Mutations in a nanobody designed against a KilA-N domain protein

The target is a KilA-N DNA-binding domain-containing protein, with the sequence: MAVQISVENLSPVTYNQIPVITTELLAHLYGTKIKNISDNFLNNTTRFMPGKHYFKIEKNELREFKNRPETIGLVGKNARSLILWTERGAARHAKMLETDRA

The starting nanobody, numbered sequentially along its chain, is: QVQLQESGGGLVQPGSSLRLSCAASGFDLSTAYNHWVRQAPGKGPEWVSSIYGIGGTINYATSVKGRFSISRDNPSKTLYLQMNSLRPEDSAVYYCAALLVIRIGFRMILYYYRGQGTQVTVSS

Predicted complex (target, then binder):
């Protein structure tokens, strides 16, 4: 019997009310380097749709995002843009990376 | 079931040291991205330090680098913040926080949890 973790006392990290994760945390989750996630995206850009798999945020949207309590510390002070991966984007990375690790 | 409980705050004089503790339960501390965040009255939250990964990658805000030291003891599920050379501007509520990726059915979602905080007051 798998044990389920209760999440009712936790705050999901979201953008536009969609759960998201940063590239650094995604790399940590998948046991890989940040560069591997970034390169997988850059080399396969047509397989990732803005709004479906990721959001790229800049300027005012980036400032608003990084000033939230739940995102403090996720974004570098000098960052000019940030890519946020949705569940679908994260899953696409995982599938591609698992194929490469065979 | 995720819980973080901070302790070790107090009222101290400038130049003093304090060691904050954060007791974690309900998750594996070594798999989380752990922060100390502080918030002074009337101000927004300020990131202080992070530790994550099995090797314990550590980062500090420039305002505390060289004075504060983050550490963790994974067997006892405890995160620490050693604060040396305290200044009045370090006065704040200090929160222990965790970022966790949790599988809910077919979904994997990044969650944030923050403890209730411990007050640090540095006053001459």
């Amino acid at each position: 019997m798998a044990v389920q973790i209760s999440v009712e006392n936790l705050s999901p990290v979201t953008y536009n009310q969609i759960p998201v994760i940063t590239t650094e945390l995604l790399a940590h989750l998948y046991g890989t380097k940040i560069k591997n996630i970034s390169d997988n995206f850059l080399n396969n850009t047509t397989r990732f749709m803005p709004g479906k798999h990721y959001f790229k945020i800049e300027k005012n949207e980036l400032r608003e995002f990084k000033n939230r309590p739940e995102t403090i510390g996720l974004v570098g002070k000098n960052a000019r843009s940030l890519i946020l991966w949705t569940e679908r984007g994260a899953a696409r990375h995982a599938k591609m990376l698992e194929t490469d690790r065979a | 079931q995720v819980q973080l409980q901070e302790s070790g705050g107090g009222l101290v004089q400038p130049g003093s040291s304090l060691r904050l503790s954060c007791a974690a339960s309900g998750f594996d501390l070594s798999t989380a991205y752990n922060h100390w965040v502080r918030q002074a009255p009337g101000k927004g939250p300020e990131w202080v330090s992070s530790i994550y990964g099995i090797g314990g990658t550590i980062n500090y805000a420039t305002s505390v680098k060289g004075r504060f030291s983050i550490s963790r003891d994974n067997p006892s599920k405890t995160l620490y913040l050693q604060m040396n050379s305290l200044r009045p501007e370090d006065s704040a509520v200090y929160y222990c926080a965790a970022l966790l990726v949790i599988r809910i059915g077919f979904r994997m979602i990044l969650y944030y949890y923050r403890g209730q905080g411990t007050q640090v007051t540095v006053s001459s």

All structures and binding outcomes described here come from computational prediction, and none has been measured.

The first mutant, V101I/F106P/M108I, is expected to help binding and replaces the starting design as the reference, the best design so far. In CDR3, V101 meets only target L29, whereas isoleucine also reaches target I21 and L25. I108 rests against target L29, which methionine only grazes, and P106 makes little contact. Fuller coverage of this hydrophobic patch may explain the gain, although no single mutation can be credited.

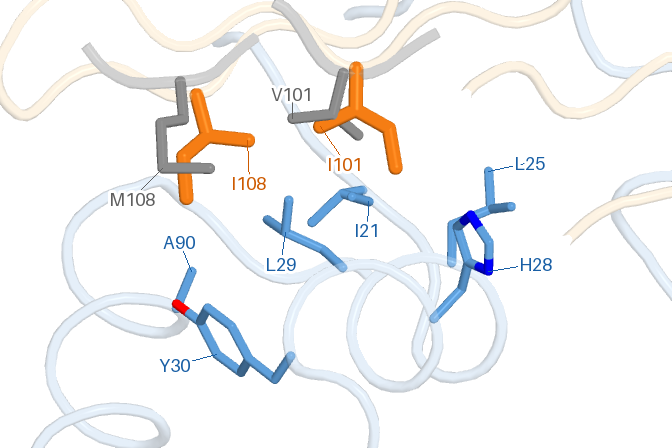
V101I and M108I near target I21, L25 and L29, with old side chains gray, new ones orange and target residues blue. Here and below, any dashes link polar atoms that lie close in one sampled model; a bond that most other predictions lack is treated as absent in the text.

G26E/G53R/I109L is expected to hurt greatly and is discarded. In the reference, G26 in CDR1 and G53 in CDR2 only brush target I5 and H28, respectively, while I109 in CDR3 lies against target P19. The mutant cannot be placed reliably on the target, so its contacts offer no explanation.

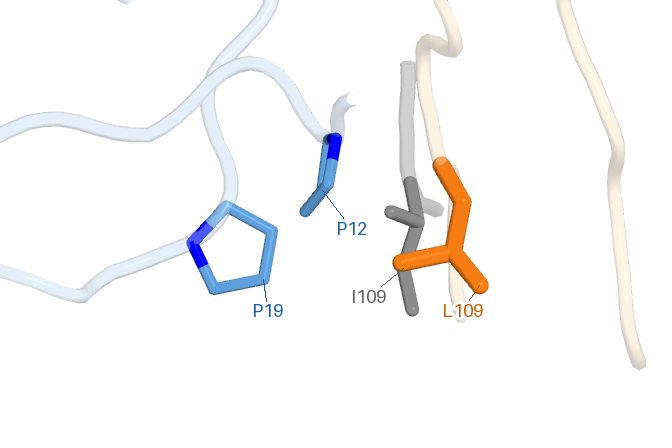
I109L beside target P12 and P19.

Y33F/I108M/Y112N is also expected to hurt severely, and its binding mode is uncertain. Y33F in CDR1 removes the hydroxyl that can hydrogen-bond to target E24, and I108M reverses an earlier change beside target L29. Y112N in CDR3 takes an aromatic ring away from target P69 and E70. Any of these losses could contribute.

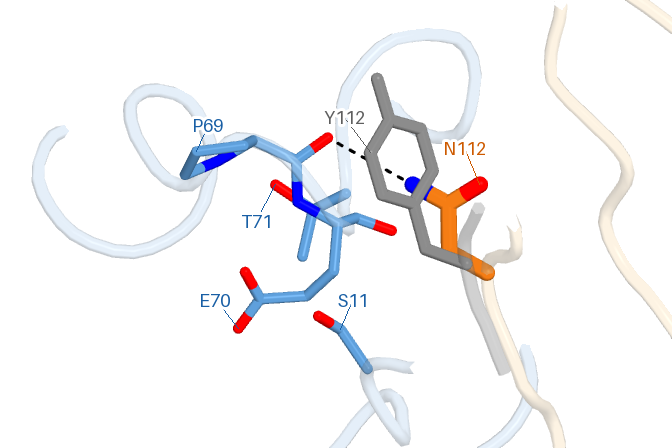
Y112N with target S11, P69 and E70.

On its own, Y112W is expected to hurt greatly. Y112 forms a backbone-to-backbone hydrogen bond with target S11 while its ring lies against target P69 and E70. With tryptophan, no dependable complex emerges, suggesting that the larger double ring does not fit this arrangement.

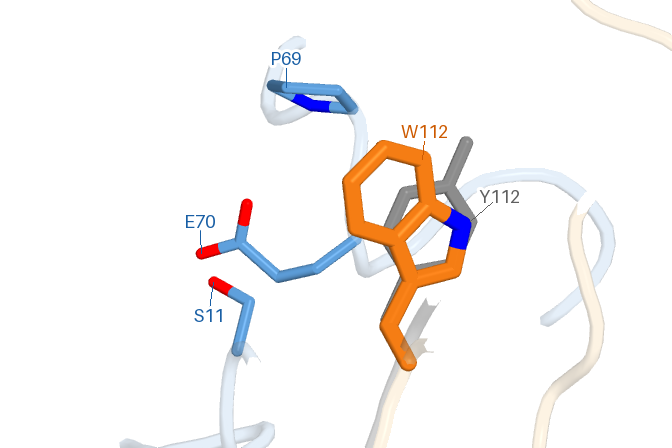
Y112W with target S11, P69 and E70.

The CDR3 pair R103K/L110D is expected to hurt substantially. K103 loses the contact that arginine makes with target L29. D110 retains the backbone hydrogen bond to target V13 and still touches target V13 and I21, but no longer reaches target L25. Burying a carboxylate among hydrophobic side chains is a likely cost, though the two mutations are not separated.

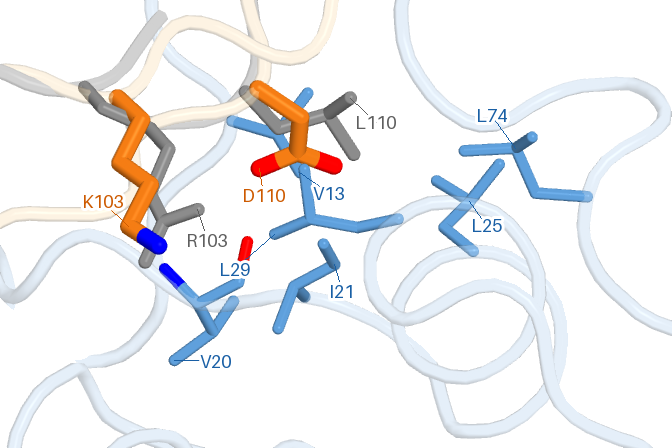
L110D and R103K near target V13, I21, L25 and L29.

Y52L/I102P/L110P is expected to hurt badly and yields no trustworthy placement. In the reference, Y52 in CDR2 hydrogen-bonds to target E24, I102 contacts target I5, and L110 pairs its backbone with target V13. Proline lacks an amide hydrogen and restricts the backbone, so two new prolines in CDR3 could disrupt pairing with the target strand.

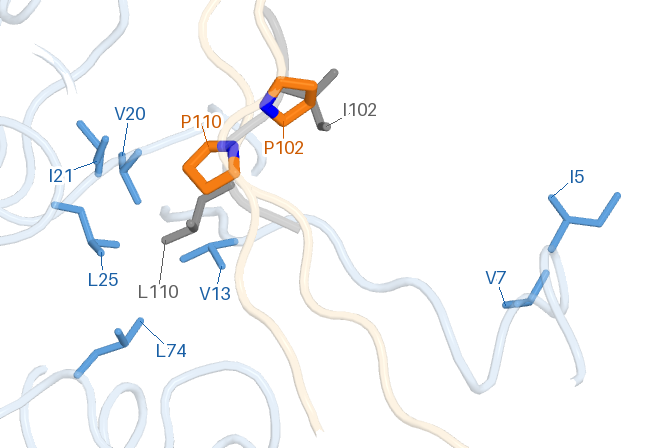
L110P and I102P with target I5, V7, V13 and I21.

G26A/Y52V/L110V is expected to make little difference, and the reference stands. V110 preserves leucine's backbone bond and its contacts with target V13, I21 and L25, so a smaller aliphatic residue seems adequate. Neither A26 nor V52 holds a steady contact, and binder I102 leaves target I5. The hydrogen bond from Y52 to target E24 thus appears dispensable in this combination.

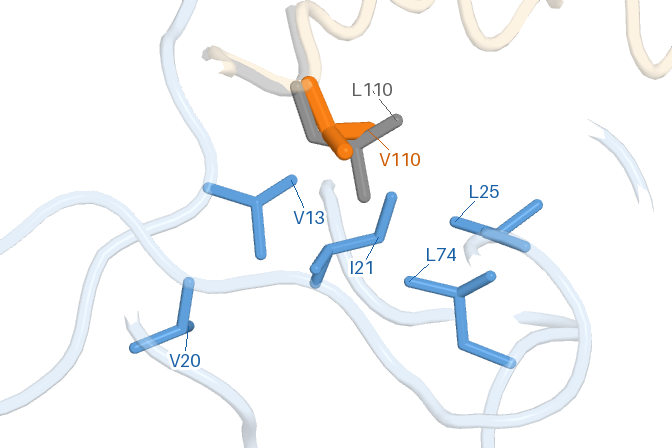
L110V among target V13, I21, L25 and L74.

G26Y/Y111H is expected to hurt greatly. Y111 in CDR3 spreads over target V7, L10, S11 and P12, whereas neither H111 nor Y26 engages the target consistently. The nanobody shifts, and although its Y112 gains contact with target S11, its Q1 and V2 lose their hold on target N9 and L10. The broad tyrosine ring at 111 may anchor this side of the interface.

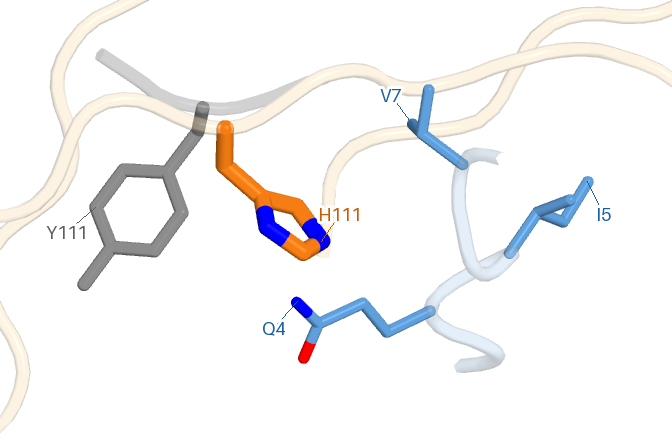
Y111H near target Q4, I5 and V7, with the old binder laid onto the new pose.

The single mutation L99H is expected to help greatly, and this mutant becomes the reference. At the base of CDR3, leucine simply rests against target L74. Histidine keeps that contact and adds a hydrogen bond to the backbone of target E70. Binder Y112 also gains contact with target I72, while binder Y33 loses its packing against target E24. The benefit probably comes from giving the target loop a polar partner while preserving the packing at position 99.

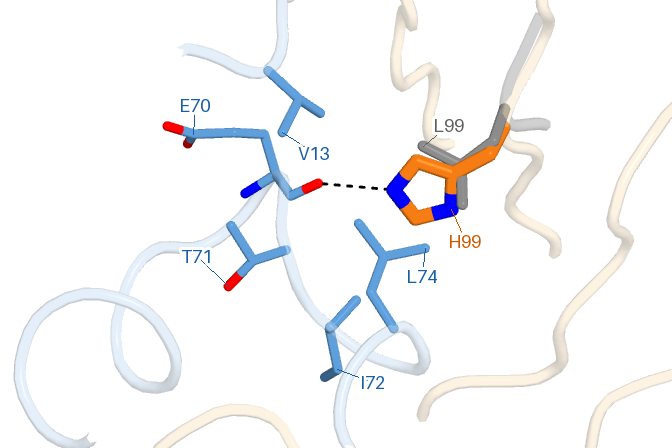
L99H beside target E70, I72 and L74.

Little change is expected from Y33D/I101V, which is not retained. D33 still touches target L25 but brings its negative charge near target E24, and V101 gives up target I21 and L25. Binder Y52 moves its hydrogen bond from target E24 to the backbone of target G73, while the backbone of binder I54 bonds to target E24. These rearrangements may offset the losses.

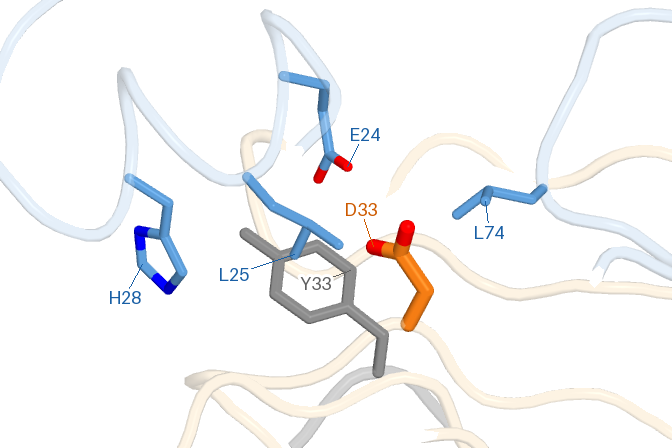
Y33D near target E24, L25 and H28.

I54R is likewise expected to be neutral and is left out. This CDR2 isoleucine only skims target H28, and arginine finds no lasting partner, as is plausible for a position on the rim of the interface.

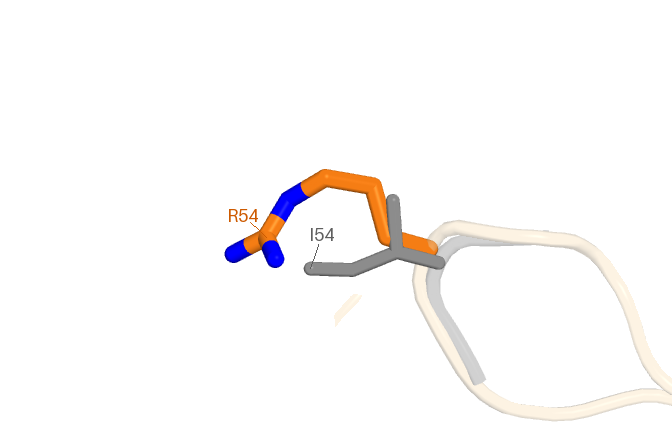
I54R, with no target residue close enough to be drawn.

I109V/Y112F is expected neither to help nor to hurt, leaving the reference unchanged. Valine maintains the contact with target P19. F112 keeps the backbone bond to target S11 and the contacts with target E70 and I72, and also meets target P69. Set beside the asparagine and tryptophan mutants, this suggests that position 112 suits a single aromatic ring, with the hydroxyl optional.

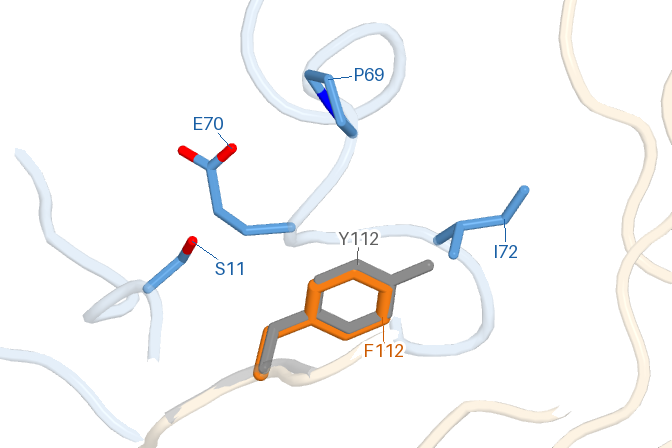
Y112F with target S11, P69, E70 and I72.

H35S/H99K/P106Y is expected to hurt. Shortening H35 in CDR1 removes its contact with target G73. K99 touches target T71 and L74, but its hydrogen bond goes to the target backbone at I72 instead of E70. Y106, like proline, scarcely reaches target E87. Either histidine may fit the target loop better than its replacement, but their contributions cannot be separated.

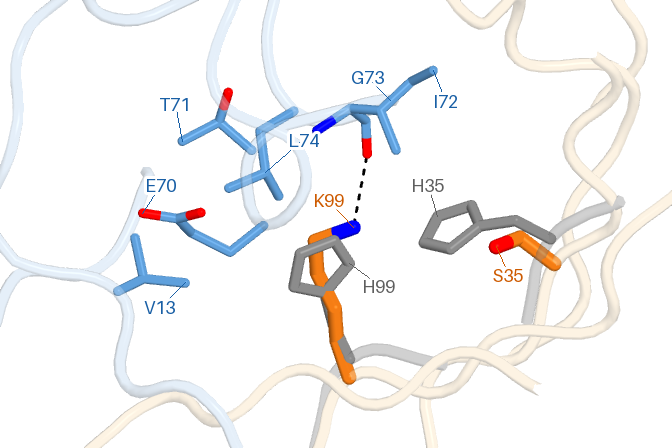
H99K and H35S along the target loop from E70 to L74.

L110Y alone is expected to hurt severely. Tyrosine keeps the backbone bond and the contacts with target V13, I21 and L25, and also touches target L74. Around it, however, binder Y52 loses its hydrogen bond to target E24, and binder I101 and I109 part from target I21 and P19. The ring may be too bulky for this site, displacing neighboring contacts.

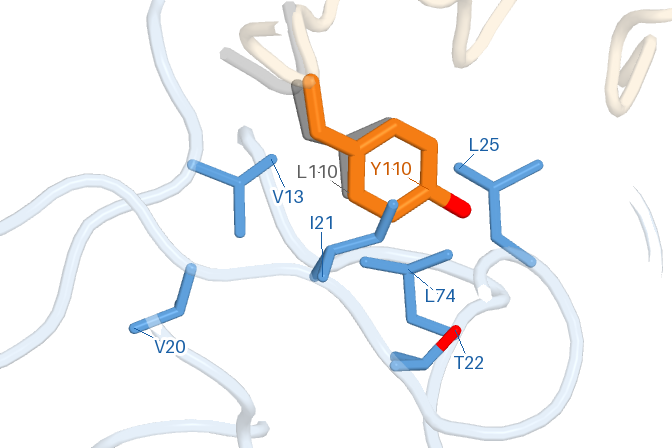
L110Y among target V13, I21, L25 and L74.

Together, the CDR3 mutations L100M/Y111T/Y113W are expected to hurt greatly. Where Y111 covers target V7, L10 and P12, threonine reaches only L10. Y113 lies against target N9 and L10, but tryptophan merely brushes N9, and position 100 has little contact in either form. Binder V2 also loses target L10. Despite some new contacts elsewhere, poorer coverage of the target's N-terminal stretch is a likely cause.

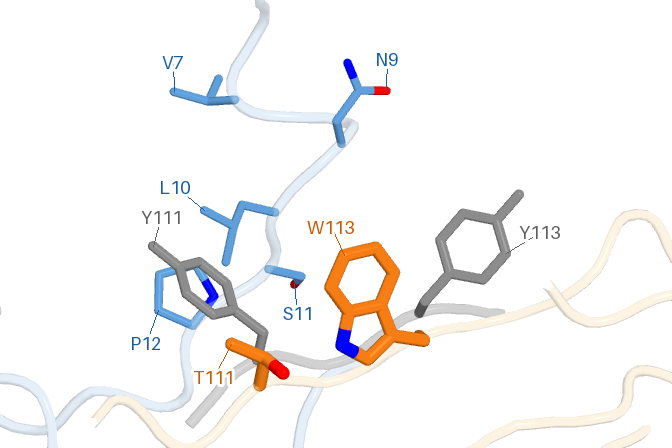
Y111T and Y113W with target V7, N9, L10 and P12.

Y33L/Y52L is expected to help and gives the new reference. L33 preserves tyrosine's contact with target L25. L52 forfeits the hydrogen bond to target E24 but lies along the target helix, touching E24, L25 and H28. Nonpolar packing seems to serve this surface better than that bond does, although the gain belongs to the pair. The earlier setback involving Y52L therefore more likely reflects the accompanying prolines.

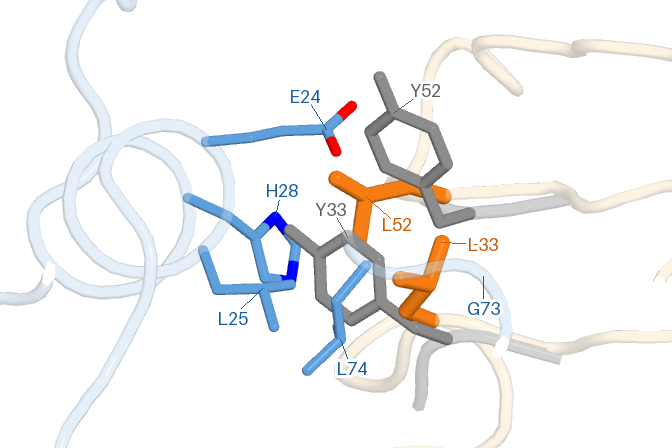
Y33L and Y52L beside target E24, L25 and H28.

No appreciable change is expected from T31E/I101V, and it is not adopted. In CDR1, E31 loses the backbone hydrogen bond that threonine makes to target H28. V101 keeps target I21 and L29 but loses target L25. Valine has now returned in two neutral mutants, so isoleucine's extra carbon appears not to be essential.

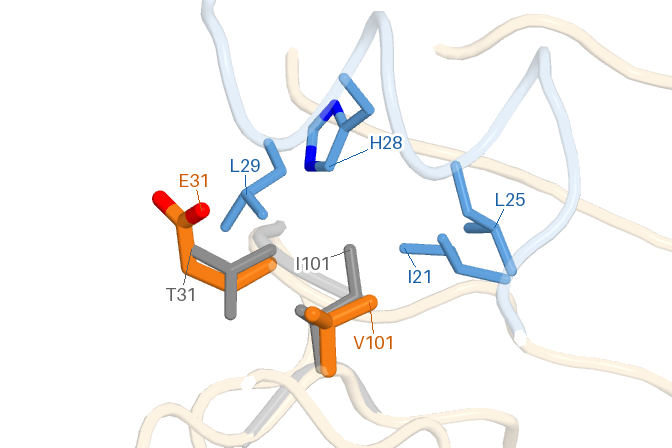
I101V and T31E near target I21, L25, H28 and L29.

The best design overall carries Y33L/Y52L/L99H/V101I/F106P/M108I. It has a confidently modelled interface and is predicted to bind far better than the starting nanobody. Its sequence is: QVQLQESGGGLVQPGSSLRLSCAASGFDLSTALNHWVRQAPGKGPEWVSSILGIGGTINYATSVKGRFSISRDNPSKTLYLQMNSLRPEDSAVYYCAAHLIIRIGPRIILYYYRGQGTQVTVSS

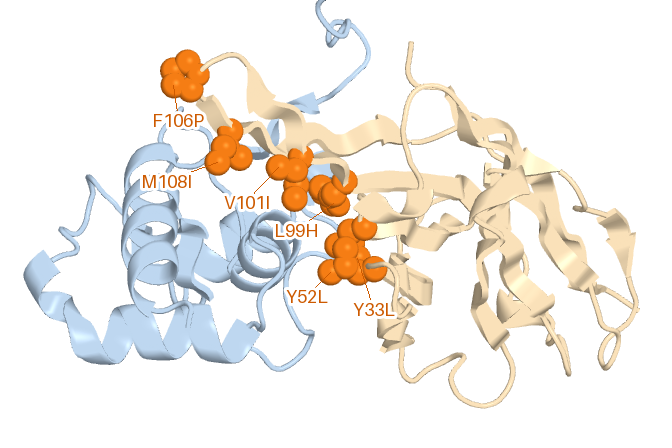
The final complex, with the target pale blue, the binder pale orange and side chains that differ from the start as orange spheres.

For this target, the predictions favor a CDR3 whose backbone at positions 110 and 112 pairs with target V13 and S11. They prefer a compact aliphatic residue, leucine or valine, at 110 and tyrosine or phenylalanine at 112. Tyrosines at 111 and 113 cover the region around target L10 and appear worth keeping, though they are changed only alongside other mutations. The clearest single gain is histidine at 99, which both packs against and hydrogen-bonds to the target loop from E70 to L74.

Against the target helix from E24 to L29, the favored design presents leucines at 33 and 52 and isoleucines at 101 and 108, with some tolerance for alternatives. It also keeps binder H35, V37 and W47 against target I72 and G73, and a salt bridge from binder R107 to target E87, none of them tested individually. The predictions disfavor oversized rings at 110 and 112 and, on the less direct evidence of combined mutations, charge or proline at 110 and smaller polar residues at 111 and 112.